Mutating an antibody Fv against a Bacillales PIN domain-containing protein

The target was a PIN domain-containing protein from Bacillales, possibly one domain of a larger chain. Its site was mostly helical, with a short loop at one edge.

Target sequence: MYRKKGRKRLMLDSNLIKQLIKERSELHLNDPKGYDFWERLTELLSANTLETIEFFEACTEQEAYWLSEIFEDISARVNSRDFIECIKRVDRKYPELQLSKDIRVAEDFMDRT

Starting Fv: VH: QVQLQESGPGLVKPSETLSLTCTVSGFYFIRDSIHWVRQAPGKGLEWLGVIRRGNRTIYNTPFTSRLTISVDTSKNQFSLKLSSVTAADTAVYYCARAYKDIIDHWGQGTLVTVSS VL: EIVLTQSPDFQSVTPKEKVTITCRASQSIDNDLHWYQQKPDQSPKLLIKHASTLESGIPSRFSGSGSGTDFTLTINSLEAEDAATYYCQQDYRYPFTFGQGTKLEIK

Structure prediction before any mutation:
Amino acid sequence: MYRKKGRKRLMLDSNLIKQLIKERSELHLNDPKGYDFWERLTELLSANTLETIEFFEACTEQEAYWLSEIFEDISARVNSRDFIECIKRVDRKYPELQLSKDIRVAEDFMDRT
Amino acid sequence: QVQLQESGPGLVKPSETLSLTCTVSGFYFIRDSIHWVRQAPGKGLEWLGVIRRGNRTIYNTPFTSRLTISVDTSKNQFSLKLSSVTAADTAVYYCARAYKDIIDHWGQGTLVTVSS
Amino acid sequence: EIVLTQSPDFQSVTPKEKVTITCRASQSIDNDLHWYQQKPDQSPKLLIKHASTLESGIPSRFSGSGSGTDFTLTINSLEAEDAATYYCQQDYRYPFTFGQGTKLEIK
């Protein structure tokens, strides 16, 4: 079933996302296989903006570090101020990651409609 | 070890399209971007634009209508096309790699002269 | 667009002296300011990143300081090989911009 009204409820698969982040984290930073993880993670985290925001609100510091690599990819697809404000909150929660530049790049790709 | 090499014709006629290729080695696009920068003879550096993964580009404002930056990842080649050139476009053209936006490796540059 | 203004445009200097070059941004750019050296007929070379971090392989006589809008490149004891043009560059926001350059010559 697709939704509560005769179809499966749309749900972000947080366990798959966490597993993909873990697998990405086990690669060398510049391993070309990392590109496949970025494509898959971008698709998953761009499907429903509200669910994506919920994931980022609960993510760990290590998860935020690796996901910062795709902030711009998500932003370009969702084109959402709410997403930008969400990742700003992640930066405030984990200031040692120094995400402000990654967030400004993500902002720059938001206005490309 | 990152290496970048620009190539293309050294002479272009006014109103035509300047076309350059940057062949790269020793890096991948995980956190990298390729930038194009030019320098008119005796003048300073002018940032032209960037291509990031996903073929996303940003061009400097004066060039948005004339500049195209593209990539062929199967050949590790980046291209710059600048249409409708004038003598003001005479410059040394550099491609450069940035890691997390810090430009840290430059090609040797190639001089393009726009002349009748 | 973020304008970077360097000072001076040109300086003739004596070896072993201390040289300072300034870069002023038209708005705050945090520490997203980098310094490049360009010798005649060569490509630019990264010296300092994030205002104050020395790039690997760069001699320790080079240093950088500042944040926000006011930045300084210092060459603590100038050597003849340091004759070059120096550029500041910001990557705080697109479009990236360079300062106009500061040319150093040896007296």
């Amino acid at each position: 079933m697709y939704r509560k009204k005769g179809r499966k409820r749309l749900m972000l698969d947080s366990n798959l996302i966490k597993q993909l982040i873990k697998e990405r984290s086990e690669l060398h930073l510049n391993d070309p296989k990392g590109y496949d993880f970025w494509e898959r993670l971008t698709e998953l985290l761009s499907a429903n903006t509200l669910e994506t925001i919920e994931f980022f609100e609960a993510c760990t510091e290590q998860e935020a570090y690796w996901l910062s690599e795709i902030f711009e990819d998500i932003s370009a697809r969702v084109n959402s101020r709410d997403f930008i404000e969400c990742i700003k909150r992640v930066d405030r929660k984990y200031p040692e990651l120094q995400l402000s530049k990654d967030i400004r790049v993500a902002e720059d790709f938001m206005d490309r409609t | 070890q990152v290496q970048l090499q620009e190539s293309g014709p050294g002479l272009v006629k006014p109103s035509e399209t300047l076309s350059l290729t940057c062949t790269v080695s020793g890096f991948y696009f995980i956190r990298d971007s390729i930038h194009w920068v030019r320098q008119a003879p005796g003048k300073g550096l002018e940032w032209l634009g960037v291509i990031r993964r996903g073929n996303r580009t940003i061009y400097n404002t004066p060039f948005t209508s004339r500049l195209t930056i593209s990539v062929d990842t199967s050949k590790n080649q980046f291209s710059l096309k600048l249409s409708s050139v004038t003598a003001a476009d005479t410059a040394v053209y550099y491609c450069a790699r940035a890691y997390k936006d810090i430009i840290d490796h430059w090609g040797q540059g190639t001089l393009v002269t726009v002349s009748s | 667009e973020i304008v970077l203004t360097q000072s001076p445009d040109f300086q003739s200097v004596t070896p072993k002296e201390k040289v300072t070059i300034t870069c002023r941004a038209s708005q705050s750019i945090d520490n997203d300011l980098h310094w490049y050296q360009q010798k005649p007929d060569q490509s630019p070379k990264l010296l300092i990143k994030h205002a104050s971090t020395l790039e690997s392989g760069i001699p320790s006589r080079f240093s950088g300081s500042g944040s926000g809008t006011d930045f300084t490149l210092t060459i603590n004891s100038l050597e003849a090989e340091d004759a070059a043009t120096y550029y500041c560059q910001q990557d705080y926001r697109y479009p990236f911009t360079f300062g106009q350059g500061t040319k150093l010559e040896i007296k």

The site comprised a loop and aromatic patch from L29 to W38, an acidic cluster of E69, E72 and D73, and a stretch of mixed charge from K101 to F109. Antibody residues are marked HC (heavy chain) or LC (light chain) and numbered sequentially along each chain; unmarked residues belong to the target. Every structure and binding effect here was computed, not measured. Each variant was made from the best design so far, called the working design.

Scoring of HC R56->N / LC Y92->N / LC R93->G placed its predicted binding far below that of the starting design. HC R56 had formed salt bridges with E72 and D73, LC R93 had paired with E107 and D108, and LC Y92 had rested against R104. The variant could not be placed reliably on the target. Losing positive charge opposite acidic residues was a plausible cause, but no mutation could be singled out.

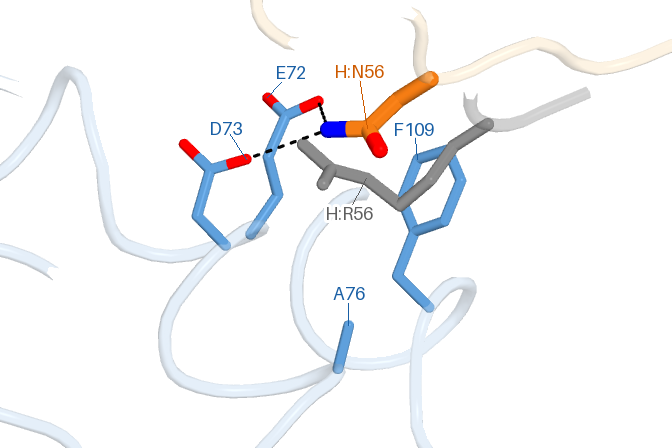
HC R56->N near E72, D73 and F109, with the old side chain gray, the new one orange and target residues blue. Throughout, dashed lines are the polar contacts of just the one model drawn; the text goes by what most predictions agree on, which may be fewer bonds.

The predicted affinity of HC I30->Q / HC G54->D was about the same as that of the working design, which was kept. HC I30 had touched N30, G34, Y35 and W38, whereas glutamine reached only Y35. HC D54 put a negative charge near D73. New packing by HC R53 against E72 and D73 may have offset these apparent costs.

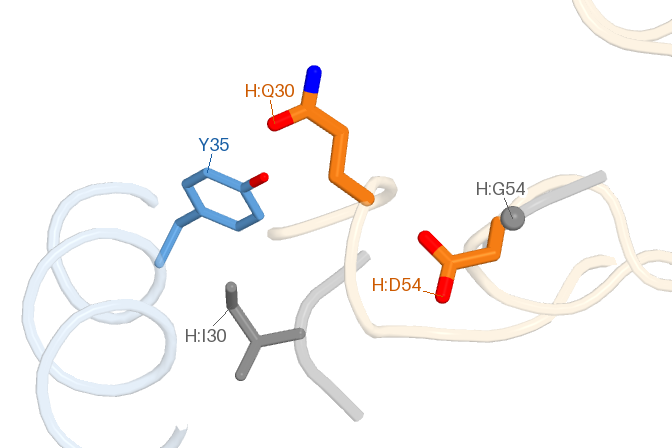
HC I30->Q / HC G54->D beside Y35, with the old binder laid onto the new pose.

The HC Y28->I / HC I30->Y / LC R93->D variant, modelled with the target, seemed no different as a binder and was not adopted. HC I28 touched N30 instead of P32, and HC Y30 still covered G34, Y35 and W38. LC D93 gave up the arginine's salt bridges and sat near the like-charged D108. That this reversal was tolerated suggested LC R93 was dispensable, unless the other mutations compensated.

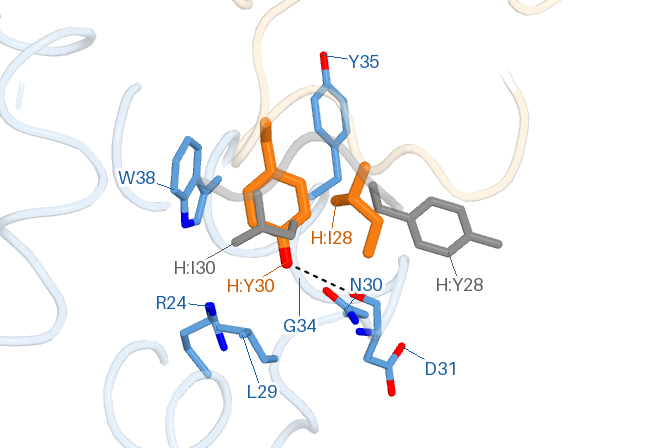
HC Y28->I / HC I30->Y near N30, G34, Y35 and W38.

Scoring put HC I30->Q / HC D32->Y / HC I58->R above the working design in predicted binding, and all three mutations were carried forward. HC Q30 lay against Y35 and W38, and HC Y32 hydrogen-bonded to N30, where aspartate had made no lasting contact. HC R58 kept isoleucine's packing against F109 while adding a salt bridge to D108 and a hydrogen bond to its backbone. Arginine's long stem and charged tip suit such neighbouring aromatic and acidic residues, although its contribution was not isolated. Elsewhere, HC K100 paired with D102, and LC R93 let go of D108.

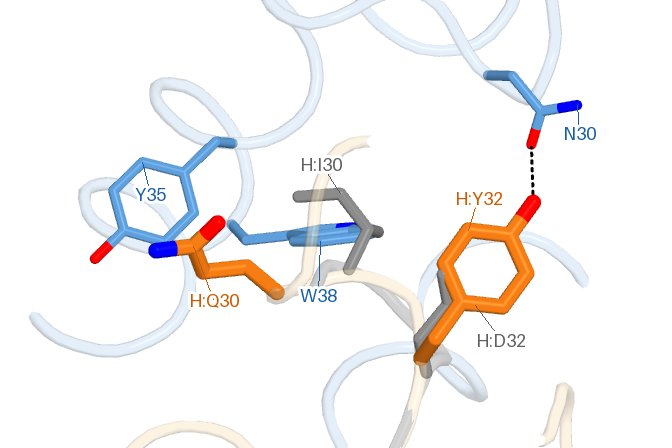
HC I30->Q / HC D32->Y near N30, Y35 and W38, with the old binder laid onto the new pose.

Compared with the new working design, HC Y28->H / HC R53->P / LC Y94->F had far lower predicted affinity. No dependable complex emerged. HC Y28 had touched P32, and LC Y94 had touched D108 and F109. HC R53 had linked W38, the E69 backbone and D73. Proline offers neither charge nor a hydrogen-bond donor and constrains the loop, making it the likeliest cause.

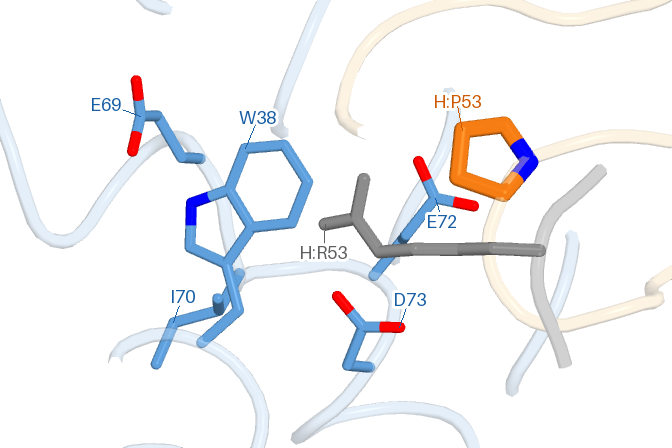
HC R53->P near W38, E69, E72 and D73, laid onto the earlier design's pose.

Modelled in the complex, HC Y99->G / LC T53->K / LC Y94->V appeared to be a stronger binder and became the working design. LC V94 still packed against D108 and F109, and its backbone now hydrogen-bonded to D108. Neither HC G99 nor LC K53 held a steady contact. Smaller side chains may have let the antibody settle differently: HC Y28 and HC R31 reached Y35, and HC V50 reached F109. In exchange, HC Y32 lost its bond to N30 and HC R58 its salt bridge.

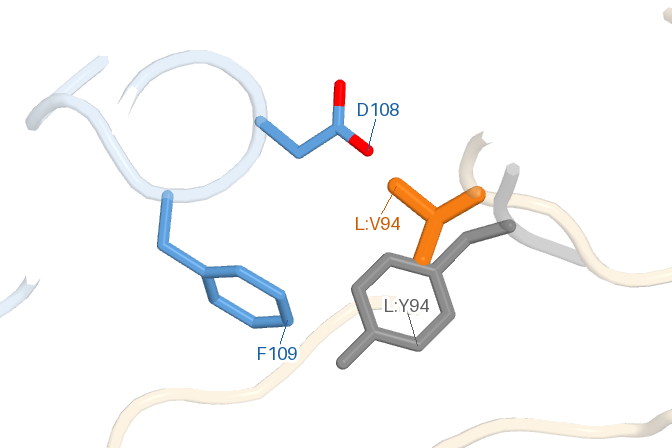
LC Y94->V beside D108 and F109.

Scoring of HC Y28->F / HC R53->W / LC R93->L predicted binding far below that of the working design. Its position on the target was uncertain. Phenylalanine could in principle have preserved the packing of HC Y28 against P32 and Y35. Tryptophan and leucine, however, could not replace the salt bridges from HC R53 to E72 and D73, or from LC R93 to E107 and D108.

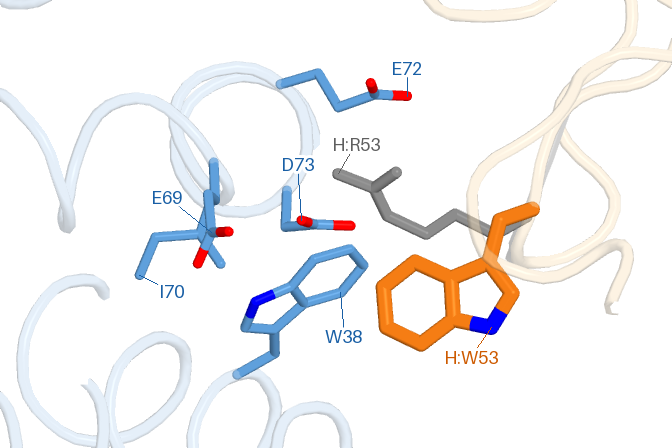
HC R53->W near W38, E72 and D73, overlaid on the earlier pose.

The computed affinity of HC Q30->W / HC R31->A / LC V94->R was far lower than the working design's. HC W30 spread across G34, Y35 and W38, and LC R94 paired with D108, both apparently useful changes. But alanine abandoned the contacts of HC R31 with L29, N30, Y35, W38 and E69. That loss may have outweighed the gains, or the bulkier residues may have disturbed the fit.

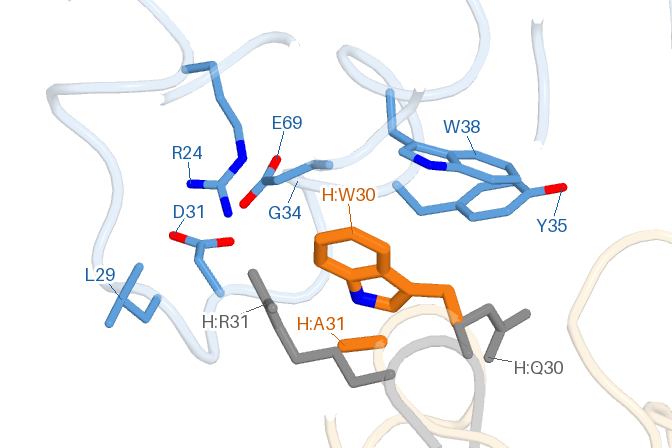
HC Q30->W / HC R31->A near L29, Y35, W38 and E69.

As modelled, HC R53->L / LC R93->I was a far weaker binder. It found no convincing pose after hydrophobic residues replaced arginines that had faced acidic side chains. Since an earlier variant had tolerated losing LC R93, suspicion fell mainly on HC R53 and its hold on E69, E72 and D73.

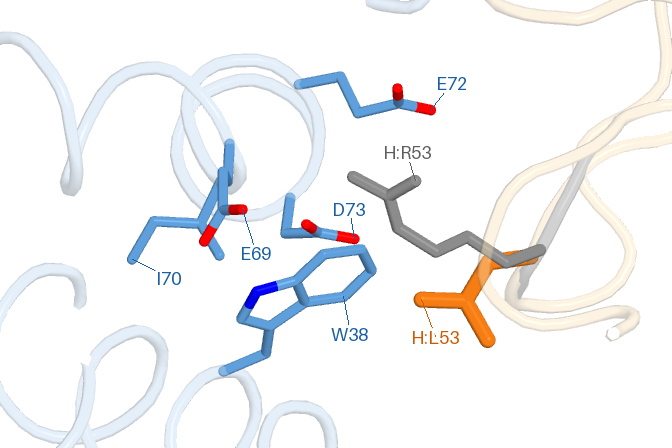
HC R53->L near W38, E69, E72 and D73, overlaid on the earlier pose.

Scoring left HC R56->Y / LC Y92->E far below the working design in predicted binding. Its contacts could not be assigned with confidence. Tyrosine lacked the charge that had paired HC R56 with E72 and D73, while glutamate removed the LC Y92 ring beside R104. Either change could have mattered.

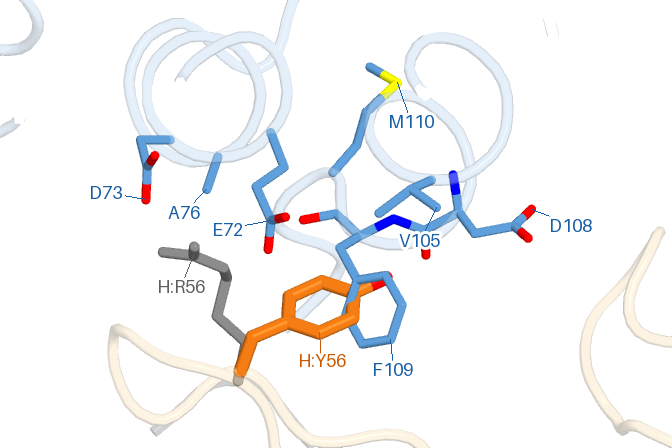
HC R56->Y near E72, D73, A76 and F109, overlaid on the earlier pose.

Predicted affinity for HC R53->K / HC T57->Y / LC D32->L was far lower than for the working design. HC K53 retained contacts with W38, E69 and D73 but lost E72, perhaps because lysine's amine cannot span acids as arginine's broad guanidinium can. LC L32 also gave up a salt bridge to R104, so the cost could not be assigned to lysine alone. HC Y57, like threonine, only grazed F109.

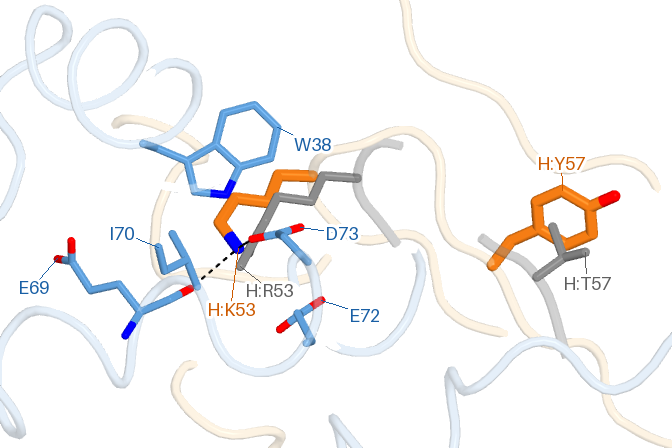
HC R53->K / HC T57->Y with W38, E69, E72 and D73.

The HC R56->E / HC T57->R / LC R93->Q variant was modelled as a far weaker binder. No trustworthy arrangement was found. Glutamate at HC position 56 would be expected to repel E72 and D73, and LC Q93 could not form salt bridges with E107 and D108. An arginine next door at HC position 57 did not rescue the combination.

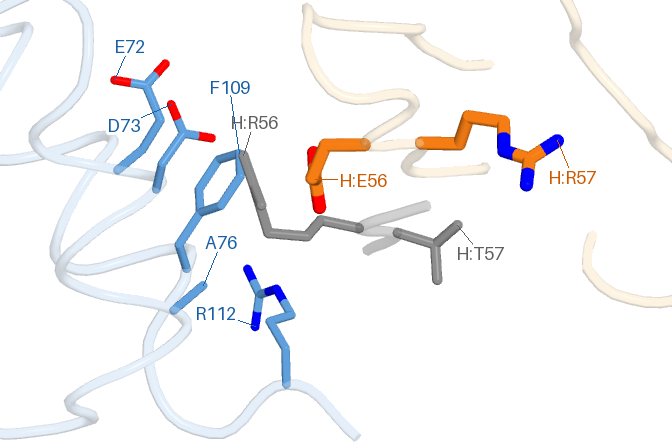
HC R56->E / HC T57->R near E72, D73 and F109.

Scoring of LC D30->E / LC D91->L / LC R93->L put predicted binding far below the working design's. LC E30 kept the salt bridge to R104, and LC L91 kept its backbone hydrogen bond to K101. LC L93 lost contact with R104, E107 and D108, and some heavy-chain packing against Y35 and F109 disappeared. Given the earlier tolerance at LC position 93, these contacts did not fully explain so large a drop.

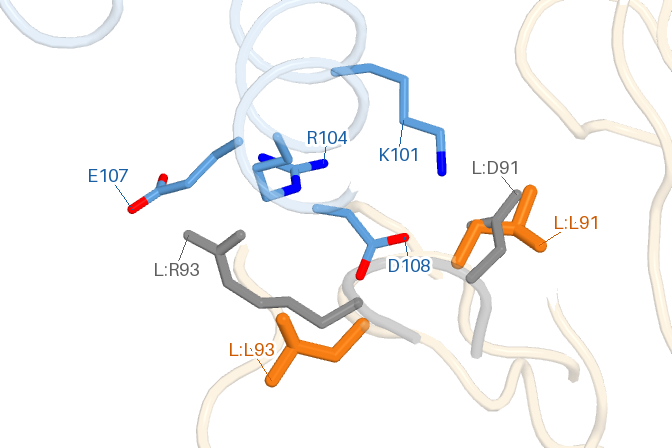
LC D91->L / LC R93->L near K101, R104, E107 and D108.

The predicted affinity of HC R31->M / HC V50->D was higher than the working design's, and both mutations were kept. HC R31 had bonded to L29, N30 and E69, but sat near the positive R24. Methionine lay along P32, G34, Y35 and W38, plausibly suiting the aromatic patch while relieving that repulsion. HC R53 gained packing against Y35 and D73, while LC R93 lost its salt bridge to E107. HC D50 gave up valine's contact with F109, and its contribution remained unclear.

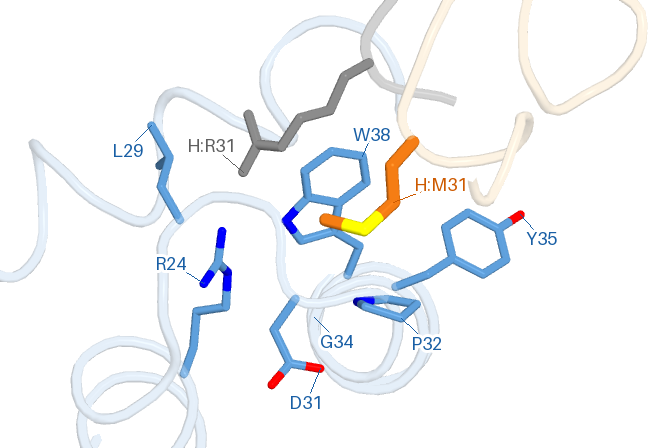
HC R31->M near R24, P32, G34, Y35 and W38.

In the modelled complex, HC Q30->I / HC R56->H / HC K100->N seemed a far weaker binder than this new working design. HC I30 touched Y35 as glutamine had. Histidine, shorter than arginine and usually neutral, kept F109 but lost E72, D73 and A76, while HC N100 lost the salt bridge to D102. The missing charge pairs were the likeliest explanation.

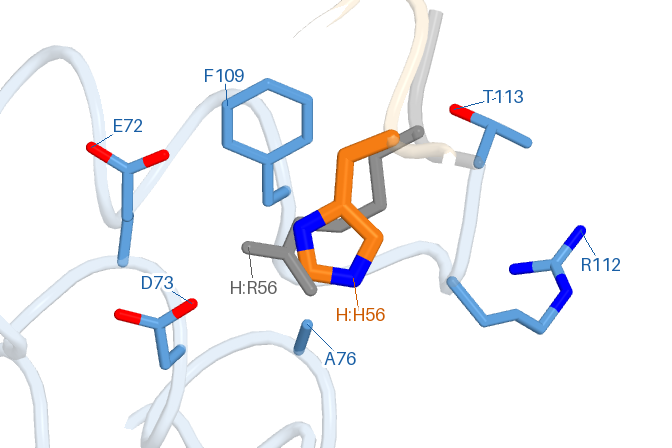
HC R56->H near E72, D73, A76 and F109.

Scoring placed LC Y92->F / LC V94->K about level in predicted binding, so the working design stayed unchanged. LC F92 preserved the packing and backbone hydrogen bond with R104, suggesting that tyrosine's hydroxyl mattered little. LC K94 leaned on D108, which valine by then only brushed, but approached the positive R112, and these effects may have cancelled.

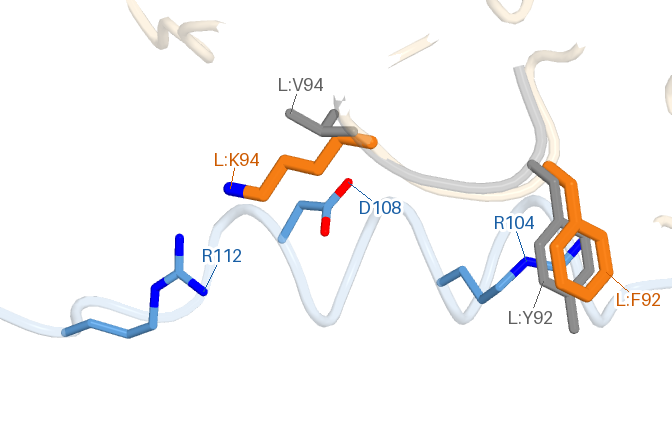
LC Y92->F / LC V94->K near R104, D108 and R112.

The computed affinity of HC R56->I / LC F96->E was far lower than the working design's. Isoleucine, like histidine, retained F109 without engaging E72 or D73, suggesting that packing alone was insufficient there. LC F96 had only skimmed K101 and glutamate made no stable contact, but HC D101 and LC D91 lost bonds to K101, which may have added to the cost.

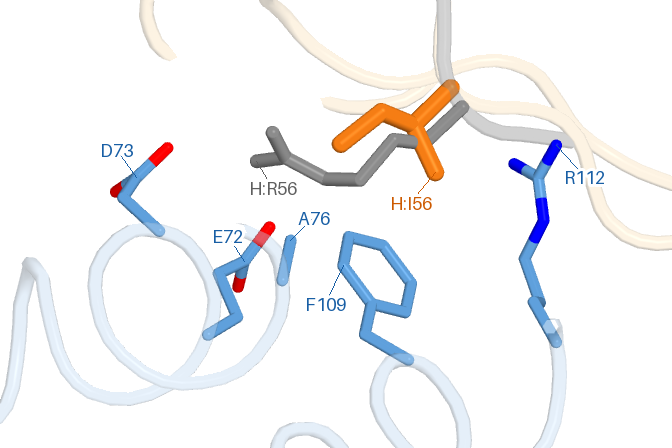
HC R56->I near E72, D73, A76 and F109.

Modelled with the target, HC Q30->K / HC M31->Y / HC Y32->D appeared to be a weaker binder. HC K30 reached W38 as well as Y35, and HC D32 lost only a marginal contact with N30. HC Y31 kept W38 but exchanged P32, G34 and Y35 for N30 and D31. HC R53 and HC R56 also lost some packing, so the changed loop may have unsettled its neighbours.

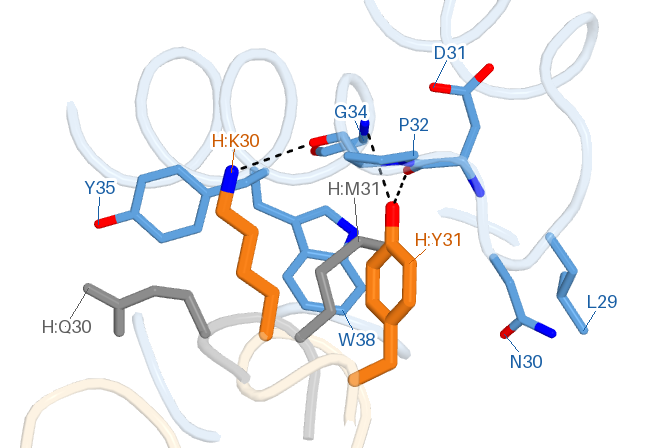
HC Q30->K / HC M31->Y near N30, D31, Y35 and W38.

The best design overall carried HC I30->Q / HC R31->M / HC D32->Y / HC V50->D / HC I58->R / HC Y99->G / LC T53->K / LC Y94->V. It was predicted to bind far better than the starting Fv, with a confidently modelled interface.

Final Fv: VH: QVQLQESGPGLVKPSETLSLTCTVSGFYFQMYSIHWVRQAPGKGLEWLGDIRRGNRTRYNTPFTSRLTISVDTSKNQFSLKLSSVTAADTAVYYCARAGKDIIDHWGQGTLVTVSS VL: EIVLTQSPDFQSVTPKEKVTITCRASQSIDNDLHWYQQKPDQSPKLLIKHASKLESGIPSRFSGSGSGTDFTLTINSLEAEDAATYYCQQDYRVPFTFGQGTKLEIK

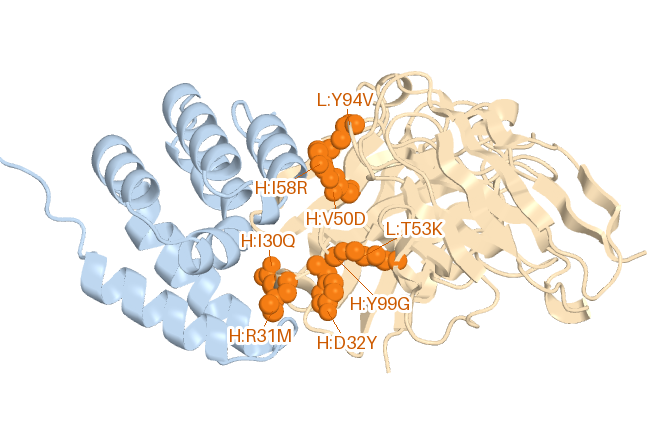
The whole final complex, with the target pale blue, the binder pale orange and side chains that differ from the start as orange spheres.

Above all, the predictions favored arginines facing the acidic cluster: HC R52 against E72, and HC R53 and HC R56 against E72 and D73. Every variant that replaced HC R53 or HC R56 fared far worse, even with lysine at HC position 53, although each also carried other mutations. HC R58 extended this blend of charge and packing to D108 and F109.

At the aromatic patch, the favored design used uncharged side chains, with HC Y28, HC Q30 and the flexible HC M31 gathered around Y35. Along the mixed stretch it matched charges, pairing HC K100 with D102, HC D101 and LC D91 with K101, and LC D32 with R104. An aromatic ring at LC position 92 also lay against R104.

HC position 30 and LC position 94 accepted several side chains. The changes to avoid, on these predictions, were neutralizing or reversing the charges facing E72 and D73 and, less certainly, trimming HC position 31 to alanine or breaking the charge pairs around K101, D102 and R104.